Mutating a minibinder against glycine cleavage system H protein

The target was the H protein of the glycine cleavage system from Rippkaea orientalis, a lipoyl-bearing carrier that shuttles intermediates between the system's enzymes.

Target sequence: MDLEYPDDLRYLDSHEYVRLDGEIATIGLSAFAIEQLGDIVHLELPEVGEALEKGESFGAIESVKAAEDLYPPVSGTVIDRNEEMIENPDQLADDPYGDGWLIKVRVSNLDAELDDTLSASEYQAQLEGDDD

The starting design was a helical minibinder of 84 residues: SLARLNRIRVEAILRQMKAAIEAFIAEFPQFAEKLEGYFSKVADYGREVASTEEGYELLAEHRERLFARLAKMLPKERAARAAQ

The site on the target comprised strand residues Val41, His42, Glu62, Ser63 and Ala67, loop residues Asp39, Ile40, Glu47, Val64, Lys65 and Asn88, and helix residues Ile86, Glu87 and Asp90. The binder faced it with helices 2 and 3. Nothing was measured; all structures and outcomes here were computed predictions. Each candidate was made from the best design so far and compared with it.

1. R65H replaced Arg65 in the binder's helix 3, which lay against target Glu62 and Ala67. The mutation was predicted to make the binder bind worse and was not kept. His65 hydrogen-bonded to Glu62, as binder Tyr38 and His62 now did too, but it lost Ala67. The new bonds apparently could not replace a long, positive side chain beside an acidic residue.

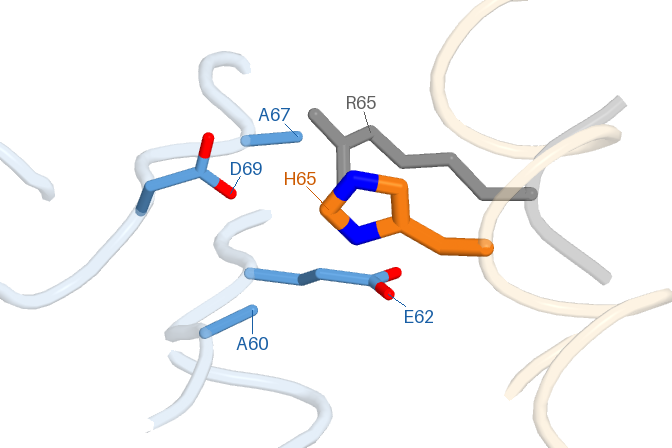
R65H is shown with the old side chain in gray, the new one in orange, and target Ala60, Glu62, Ala67 and Asp69 in blue. Throughout, dashed lines are the polar contacts of just the one model drawn; some don't hold up in repeat predictions, and the text doesn't count them.

2. Y38V changed Tyr38 in binder helix 2, which rested on target Val41. Following the mutation, the modelled complex showed impaired binding, so the starting design stayed. Valine still touched Val41, but a short, branched side chain probably covered it less fully than an aromatic ring.

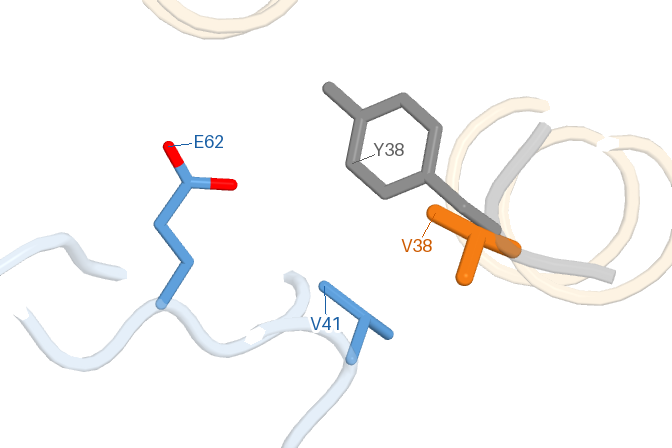
Y38V is shown with target Val41 and Glu62.

3. K34R exchanged Lys34 in binder helix 2, which hydrogen-bonded to the backbone of target Ile86. In this variant, predicted recognition of the target was better, and the mutation was carried forward. Arg34 gave up that bond but lay against Ile86 and Glu87 and formed a salt bridge with the latter, while binder Lys41 gained a salt bridge to target Asp90. Arginine's reach and broad charged end likely suited this acidic patch.

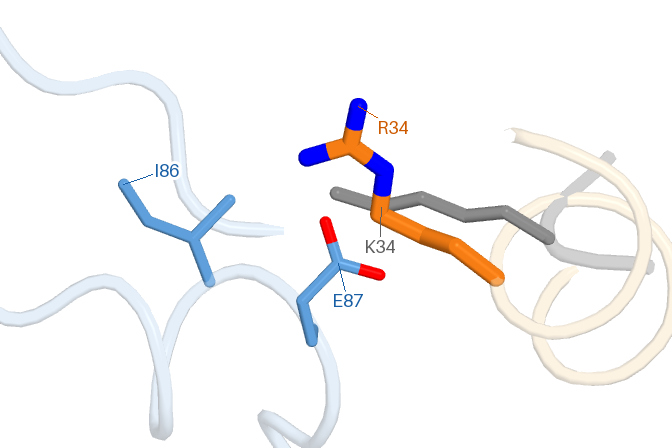
K34R is shown with target Ile86 and Glu87.

4. E33N altered the neighboring binder residue, Glu33, which only grazed target Asn88. The mutation was predicted to make the binder bind better, and it joined K34R in the best design so far. Asn33 hydrogen-bonded to both the backbone and the side chain of target Glu87. An amide can donate hydrogen bonds where a carboxylate cannot, and removing a negative charge near Glu87 may also have helped.

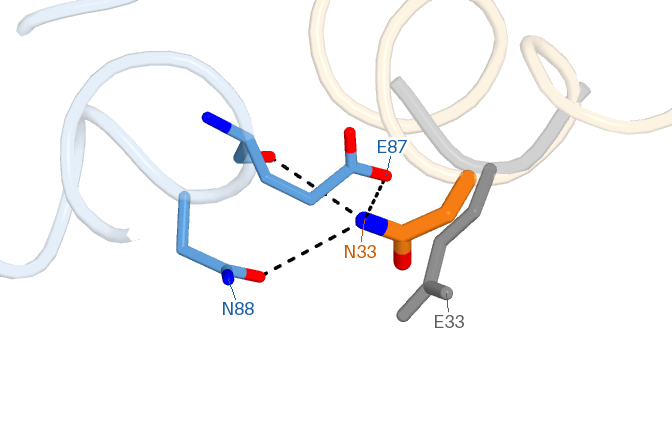
E33N is shown with target Glu87 and Asn88.

5. K41E+L58I changed binder Lys41 in helix 2, which touched target Val41 and Asp90, and Leu58 in helix 3, which leaned on target Lys65. Following these mutations, computed binding was impaired, and both were dropped. Glu41 still met Val41 but put a negative charge near target Asp39, Ile58 hardly reached target Val64 and Lys65, and binder Val42 lost its contact with Val41. Repulsion, looser packing or both could have been responsible.

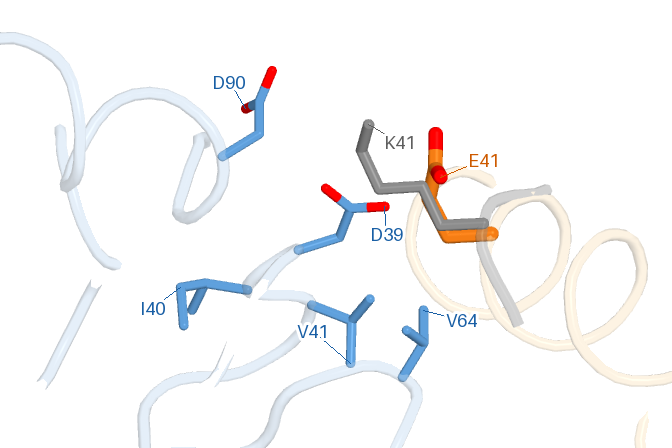
K41E is shown with target Asp39, Ile40, Val41, Val64 and Asp90.

6. Y38M+L58W replaced binder Tyr38, which sat on target Val41, and Leu58, which sat on target Lys65. Predicted recognition was far poorer in this variant, and it was set aside. The binder could not be placed reliably on the target, so no contacts explained the result. Losing a ring at one position and adding bulk at the other were both plausible causes.

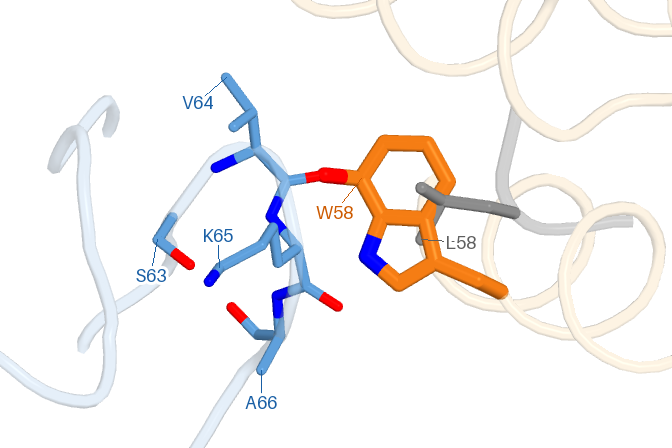
L58W is shown with target Ser63, Val64, Lys65 and Ala66.

7. R65N changed binder Arg65, which by now made a salt bridge with target Glu62 as well as lying against it and Ala67. The mutation made the binder bind far worse in the prediction, so arginine stayed. Asn65 scarcely touched either partner. As with histidine, the likely problem was a loss of both length and positive charge.

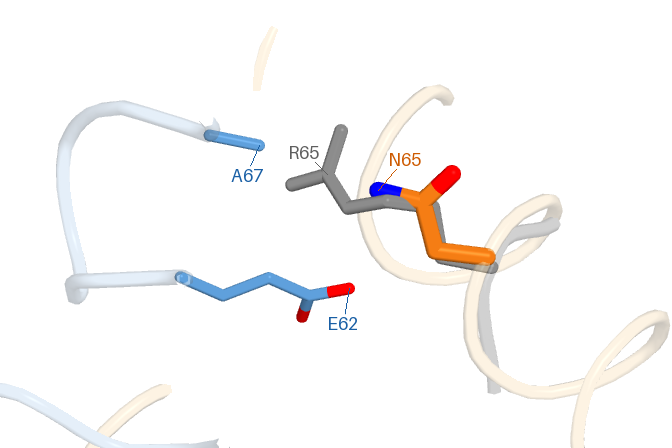
R65N is shown with target Glu62 and Ala67.

8. L35F altered Leu35 in binder helix 2, which had no consistent contact with the target. Following the mutation, the complex showed impaired predicted binding, and leucine was retained. Phe35 did not engage the target either, but binder Asn33 lost its hydrogen bond to the side chain of target Glu87. The larger residue may have shifted this stretch of helix.

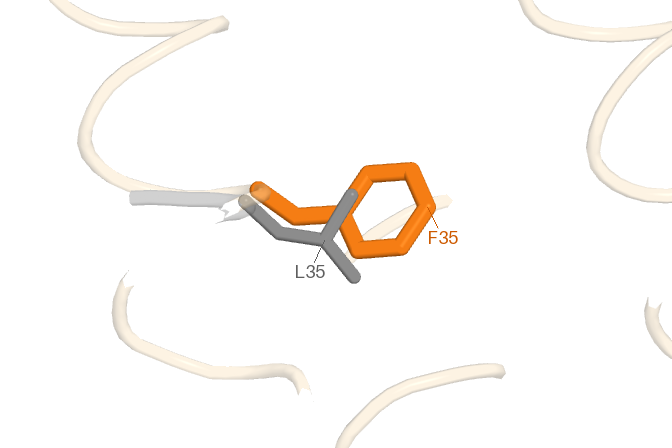
L35F is shown, with no target residue close enough to be drawn.

9. Y38F removed the hydroxyl from binder Tyr38, the residue resting on target Val41. In this variant, modelled recognition was about the same, and the best design so far did not change. Phe38 kept the Val41 contact. Taken with Y38V, this suggested that the ring mattered and the hydroxyl was dispensable.

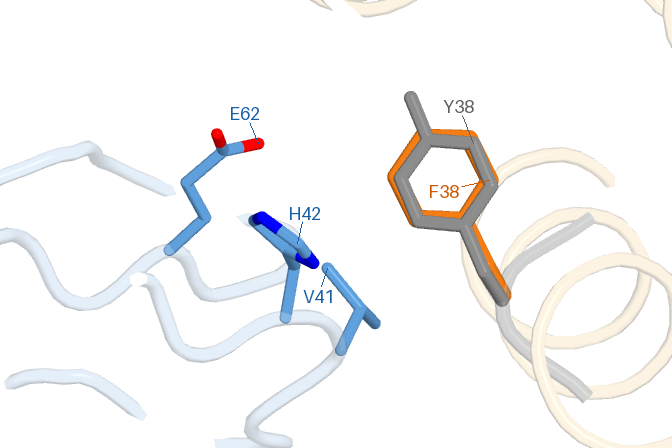
Y38F is shown with target Val41, His42 and Glu62.

10. E61G replaced Glu61 in binder helix 3, which had no regular partner on the target. The binder was predicted to bind much as before, and the mutation was not adopted. Gly61 also lacked a partner, and binder Lys41 no longer lay against target Asp90. Glycine tends to destabilize helices, but no clear cost appeared here.

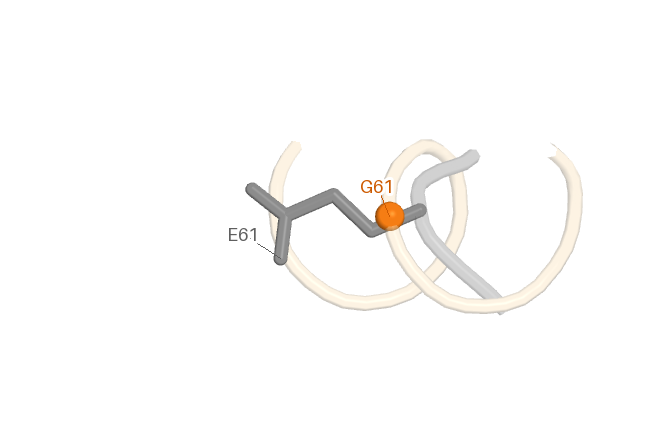
E61G is shown, with no target residue near enough to be drawn.

11. R34M+L58F changed binder Arg34, which at this stage lay against target Ile86, and Leu58, which touched target Lys65. Following these mutations, computed binding was severely impaired, and neither was kept. Phe58 spread over target Val64, Lys65 and Ala66, whereas Met34 only brushed Ile86 and Glu87. Binder Asn33 lost its bond to the Glu87 side chain, binder Lys41 left target Asp90, and binder Lys76 came near the like-charged target Arg81. Disruption around Glu87 may have contributed, but the two mutations' effects could not be separated.

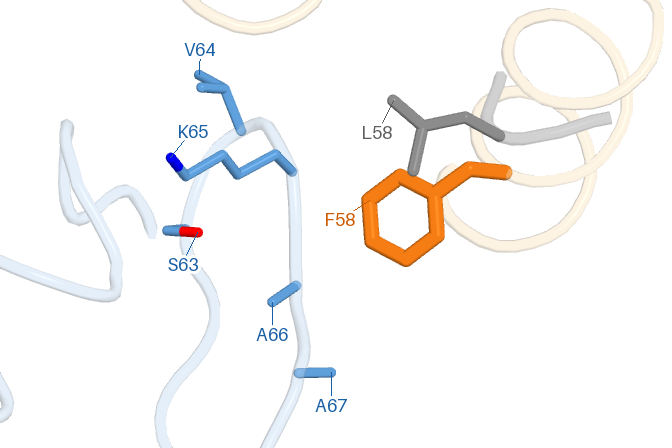
L58F is shown with target Ser63, Val64, Lys65, Ala66 and Ala67.

12. R34S changed only binder Arg34, the partner of target Ile86. Predicted recognition was far poorer in this variant, and arginine remained. Ser34 made no lasting contact, and Asn33 again lost its bond to the Glu87 side chain. Farther off, binder Arg69 lost a salt bridge with target Glu62. Arg34 may therefore have helped to seat the binder as a whole.

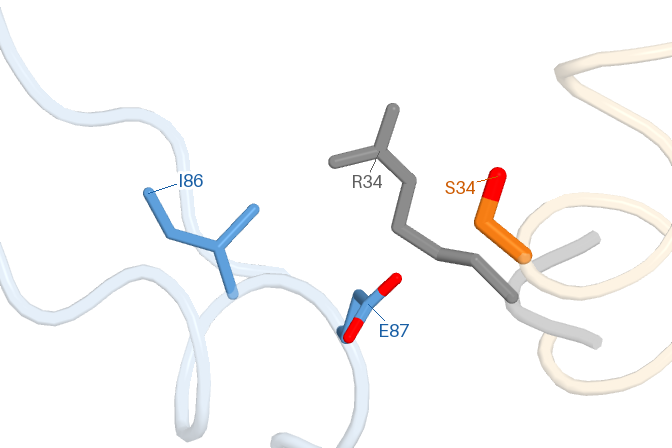
R34S is shown with target Ile86 and Glu87.

13. L58F+H62N altered two residues of binder helix 3: Leu58, which touched target Lys65, and His62, which pressed against target Val64 and hydrogen-bonded to its backbone. The pair was predicted to make the binder bind far worse and was discarded. Phe58 still met Lys65, but Asn62 hardly reached Val64, and binder Val42 parted from target Val41. The lost backbone bond was a plausible cause, although neither mutation was tried alone.

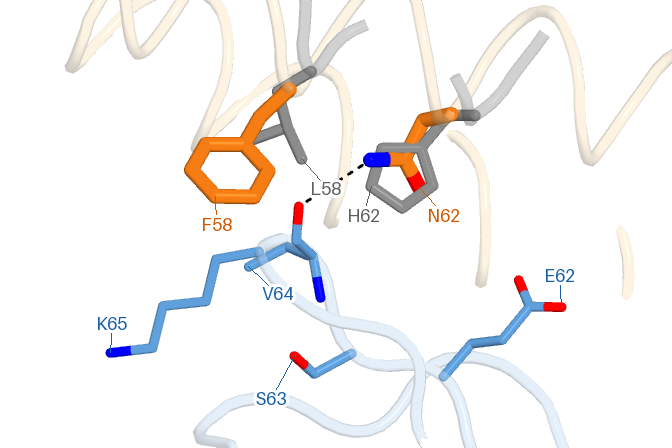
L58F+H62N is shown with target Glu62, Ser63, Val64 and Lys65.

14. H62Q replaced the same binder histidine, with its packing and backbone bond at target Val64. Following the mutation, the modelled complex showed impaired binding, so histidine stayed. Gln62 hydrogen-bonded to the backbones of target Ser63 and Val64 but no longer packed against Val64. Histidine probably suited this spot because its ring supplied a packing surface along with the bond.

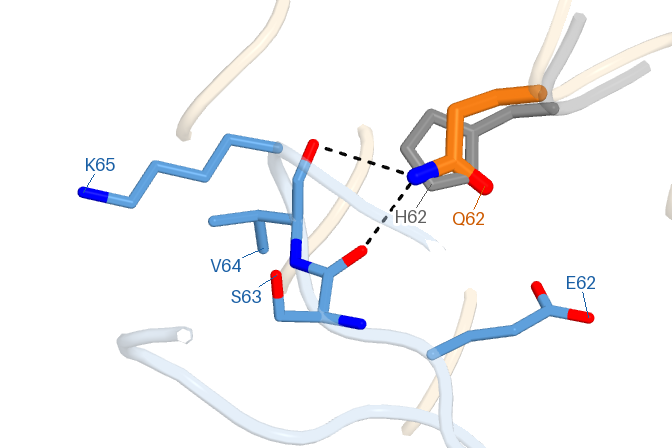
H62Q is shown with target Glu62, Ser63, Val64 and Lys65.

15. R69D+K76I changed two basic residues of binder helix 3. Arg69 lay against target His42, hydrogen-bonded to it and formed a salt bridge with Glu62, while Lys76 paired with target Glu47. In this variant, computed recognition was far poorer, and it went no further. No dependable binding arrangement emerged. Removing positive charges and adding a negative one opposite target glutamates was a likely cause, though each mutation's share was unknown.

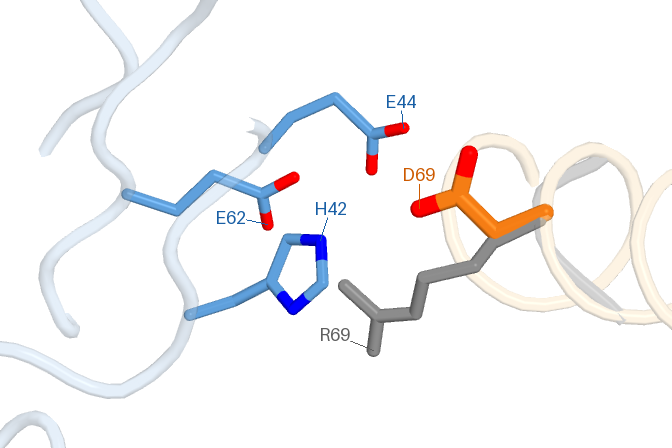
R69D is shown with target His42, Glu44 and Glu62, with the variant laid onto the earlier design's pose.

16. Y38F+L59M changed binder Tyr38, on target Val41, and Leu59 in helix 3, which had no consistent target contact. The pair was predicted to make the binder bind better, and both mutations were carried forward. Phe38 stayed on Val41, and Met59 just brushed target Val64. Because Y38F alone had made little difference to the same design, the gain probably came from Met59 or from the combination. So faint a contact did not fully explain it.

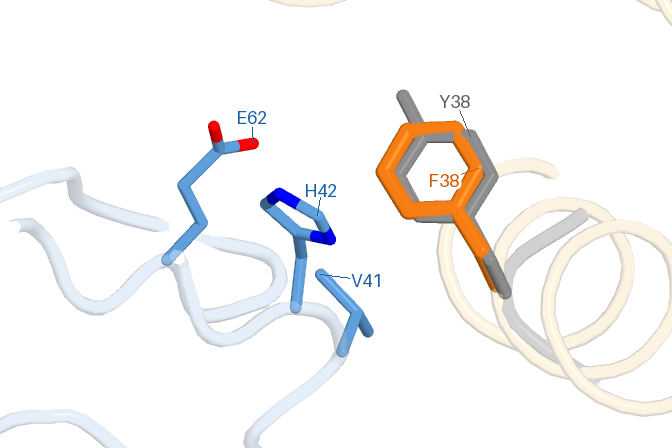
Y38F is shown with target Val41, His42 and Glu62.

17. Y45H replaced Tyr45 in binder helix 2, which lay across target Val64 and Lys65. Following the mutation, predicted binding was impaired, and tyrosine was kept. His45 touched the same residues, so the contacts gave no explanation. Its smaller, more polar ring may have covered them less well.

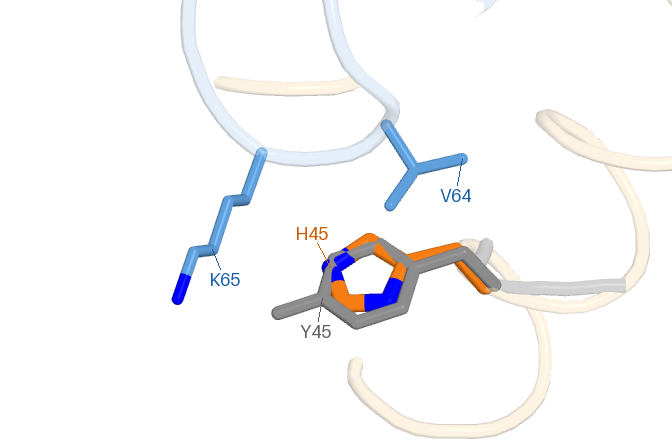
Y45H is shown with target Val64 and Lys65.

18. L74A shortened Leu74 in binder helix 3, which made no lasting contact with the target. In this variant, modelled recognition was essentially intact, and the best design so far stood. Ala74 did not engage the target either, consistent with a position outside the interface.

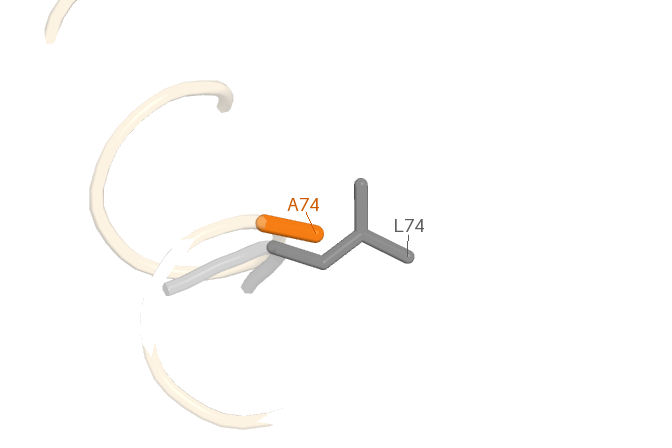
L74A is shown, with no target residue close enough to be drawn.

19. R34A replaced binder Arg34, which in this design formed a salt bridge with target Glu87. The mutation was predicted to make the binder bind worse and was not kept. Ala34 had no regular partner, and binder Asn33 lost its bond to the Glu87 side chain, as in the serine and methionine variants. Arginine thus seemed to support its neighbor's contact as well as making its own.

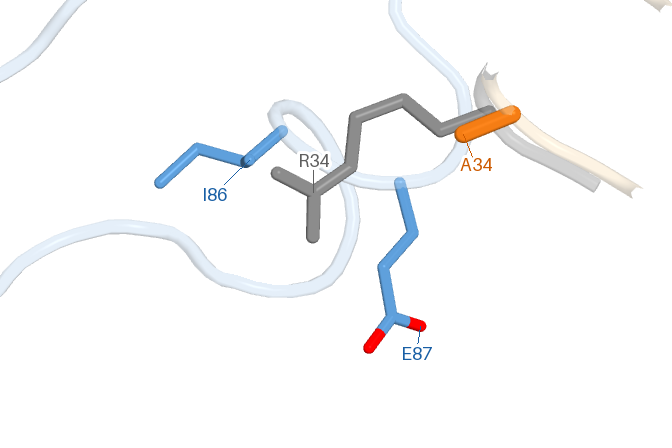
R34A is shown with target Ile86 and Glu87.

The best design overall was candidate 16, which carried E33N+K34R+Y38F+L59M. It was predicted to bind far better than the starting design, and its interface was modelled with confidence.

Final sequence: SLARLNRIRVEAILRQMKAAIEAFIAEFPQFANRLEGFFSKVADYGREVASTEEGYELMAEHRERLFARLAKMLPKERAARAAQ

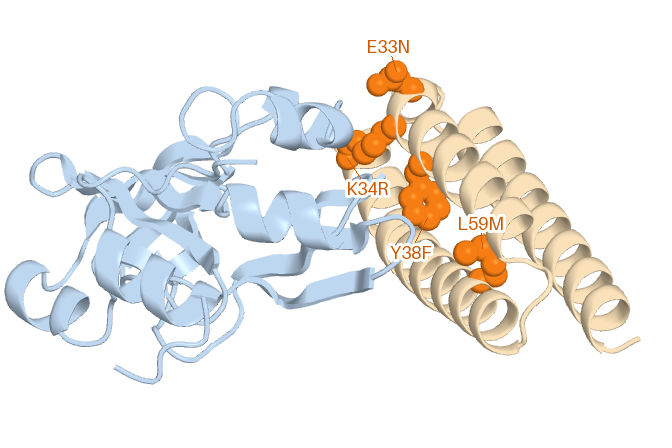
The whole final complex is shown with the target in pale blue, the binder in pale orange, and the side chains that differ from the start as orange spheres.

For this target, the predictions favored a binder that covered two valines and met the surrounding acidic residues with positive charges and hydrogen-bond donors. On binder helix 2, that meant an amide at position 33 and arginine at 34 for target Glu87, an aromatic ring at 38 for target Val41, and tyrosine at 45 for target Val64 and Lys65. On helix 3, it meant histidine at 62 for target Val64 and its backbone, and arginine at 65 for target Glu62. Methionine at 59 was favored alongside Phe38. Binder Lys41, Leu58, Arg69 and Lys76 also appeared worth keeping, although they were changed only in pairs.

The predictions disfavored short side chains at binder positions 34 and 65, smaller ones at 38 and 45, amides at 62, and phenylalanine at 35. They also disfavored the variants that placed an acid at 41 or 69, opposite the target's own. Extra hydrogen bonds did not pay at positions 62 and 65 when they came at the cost of packing or positive charge.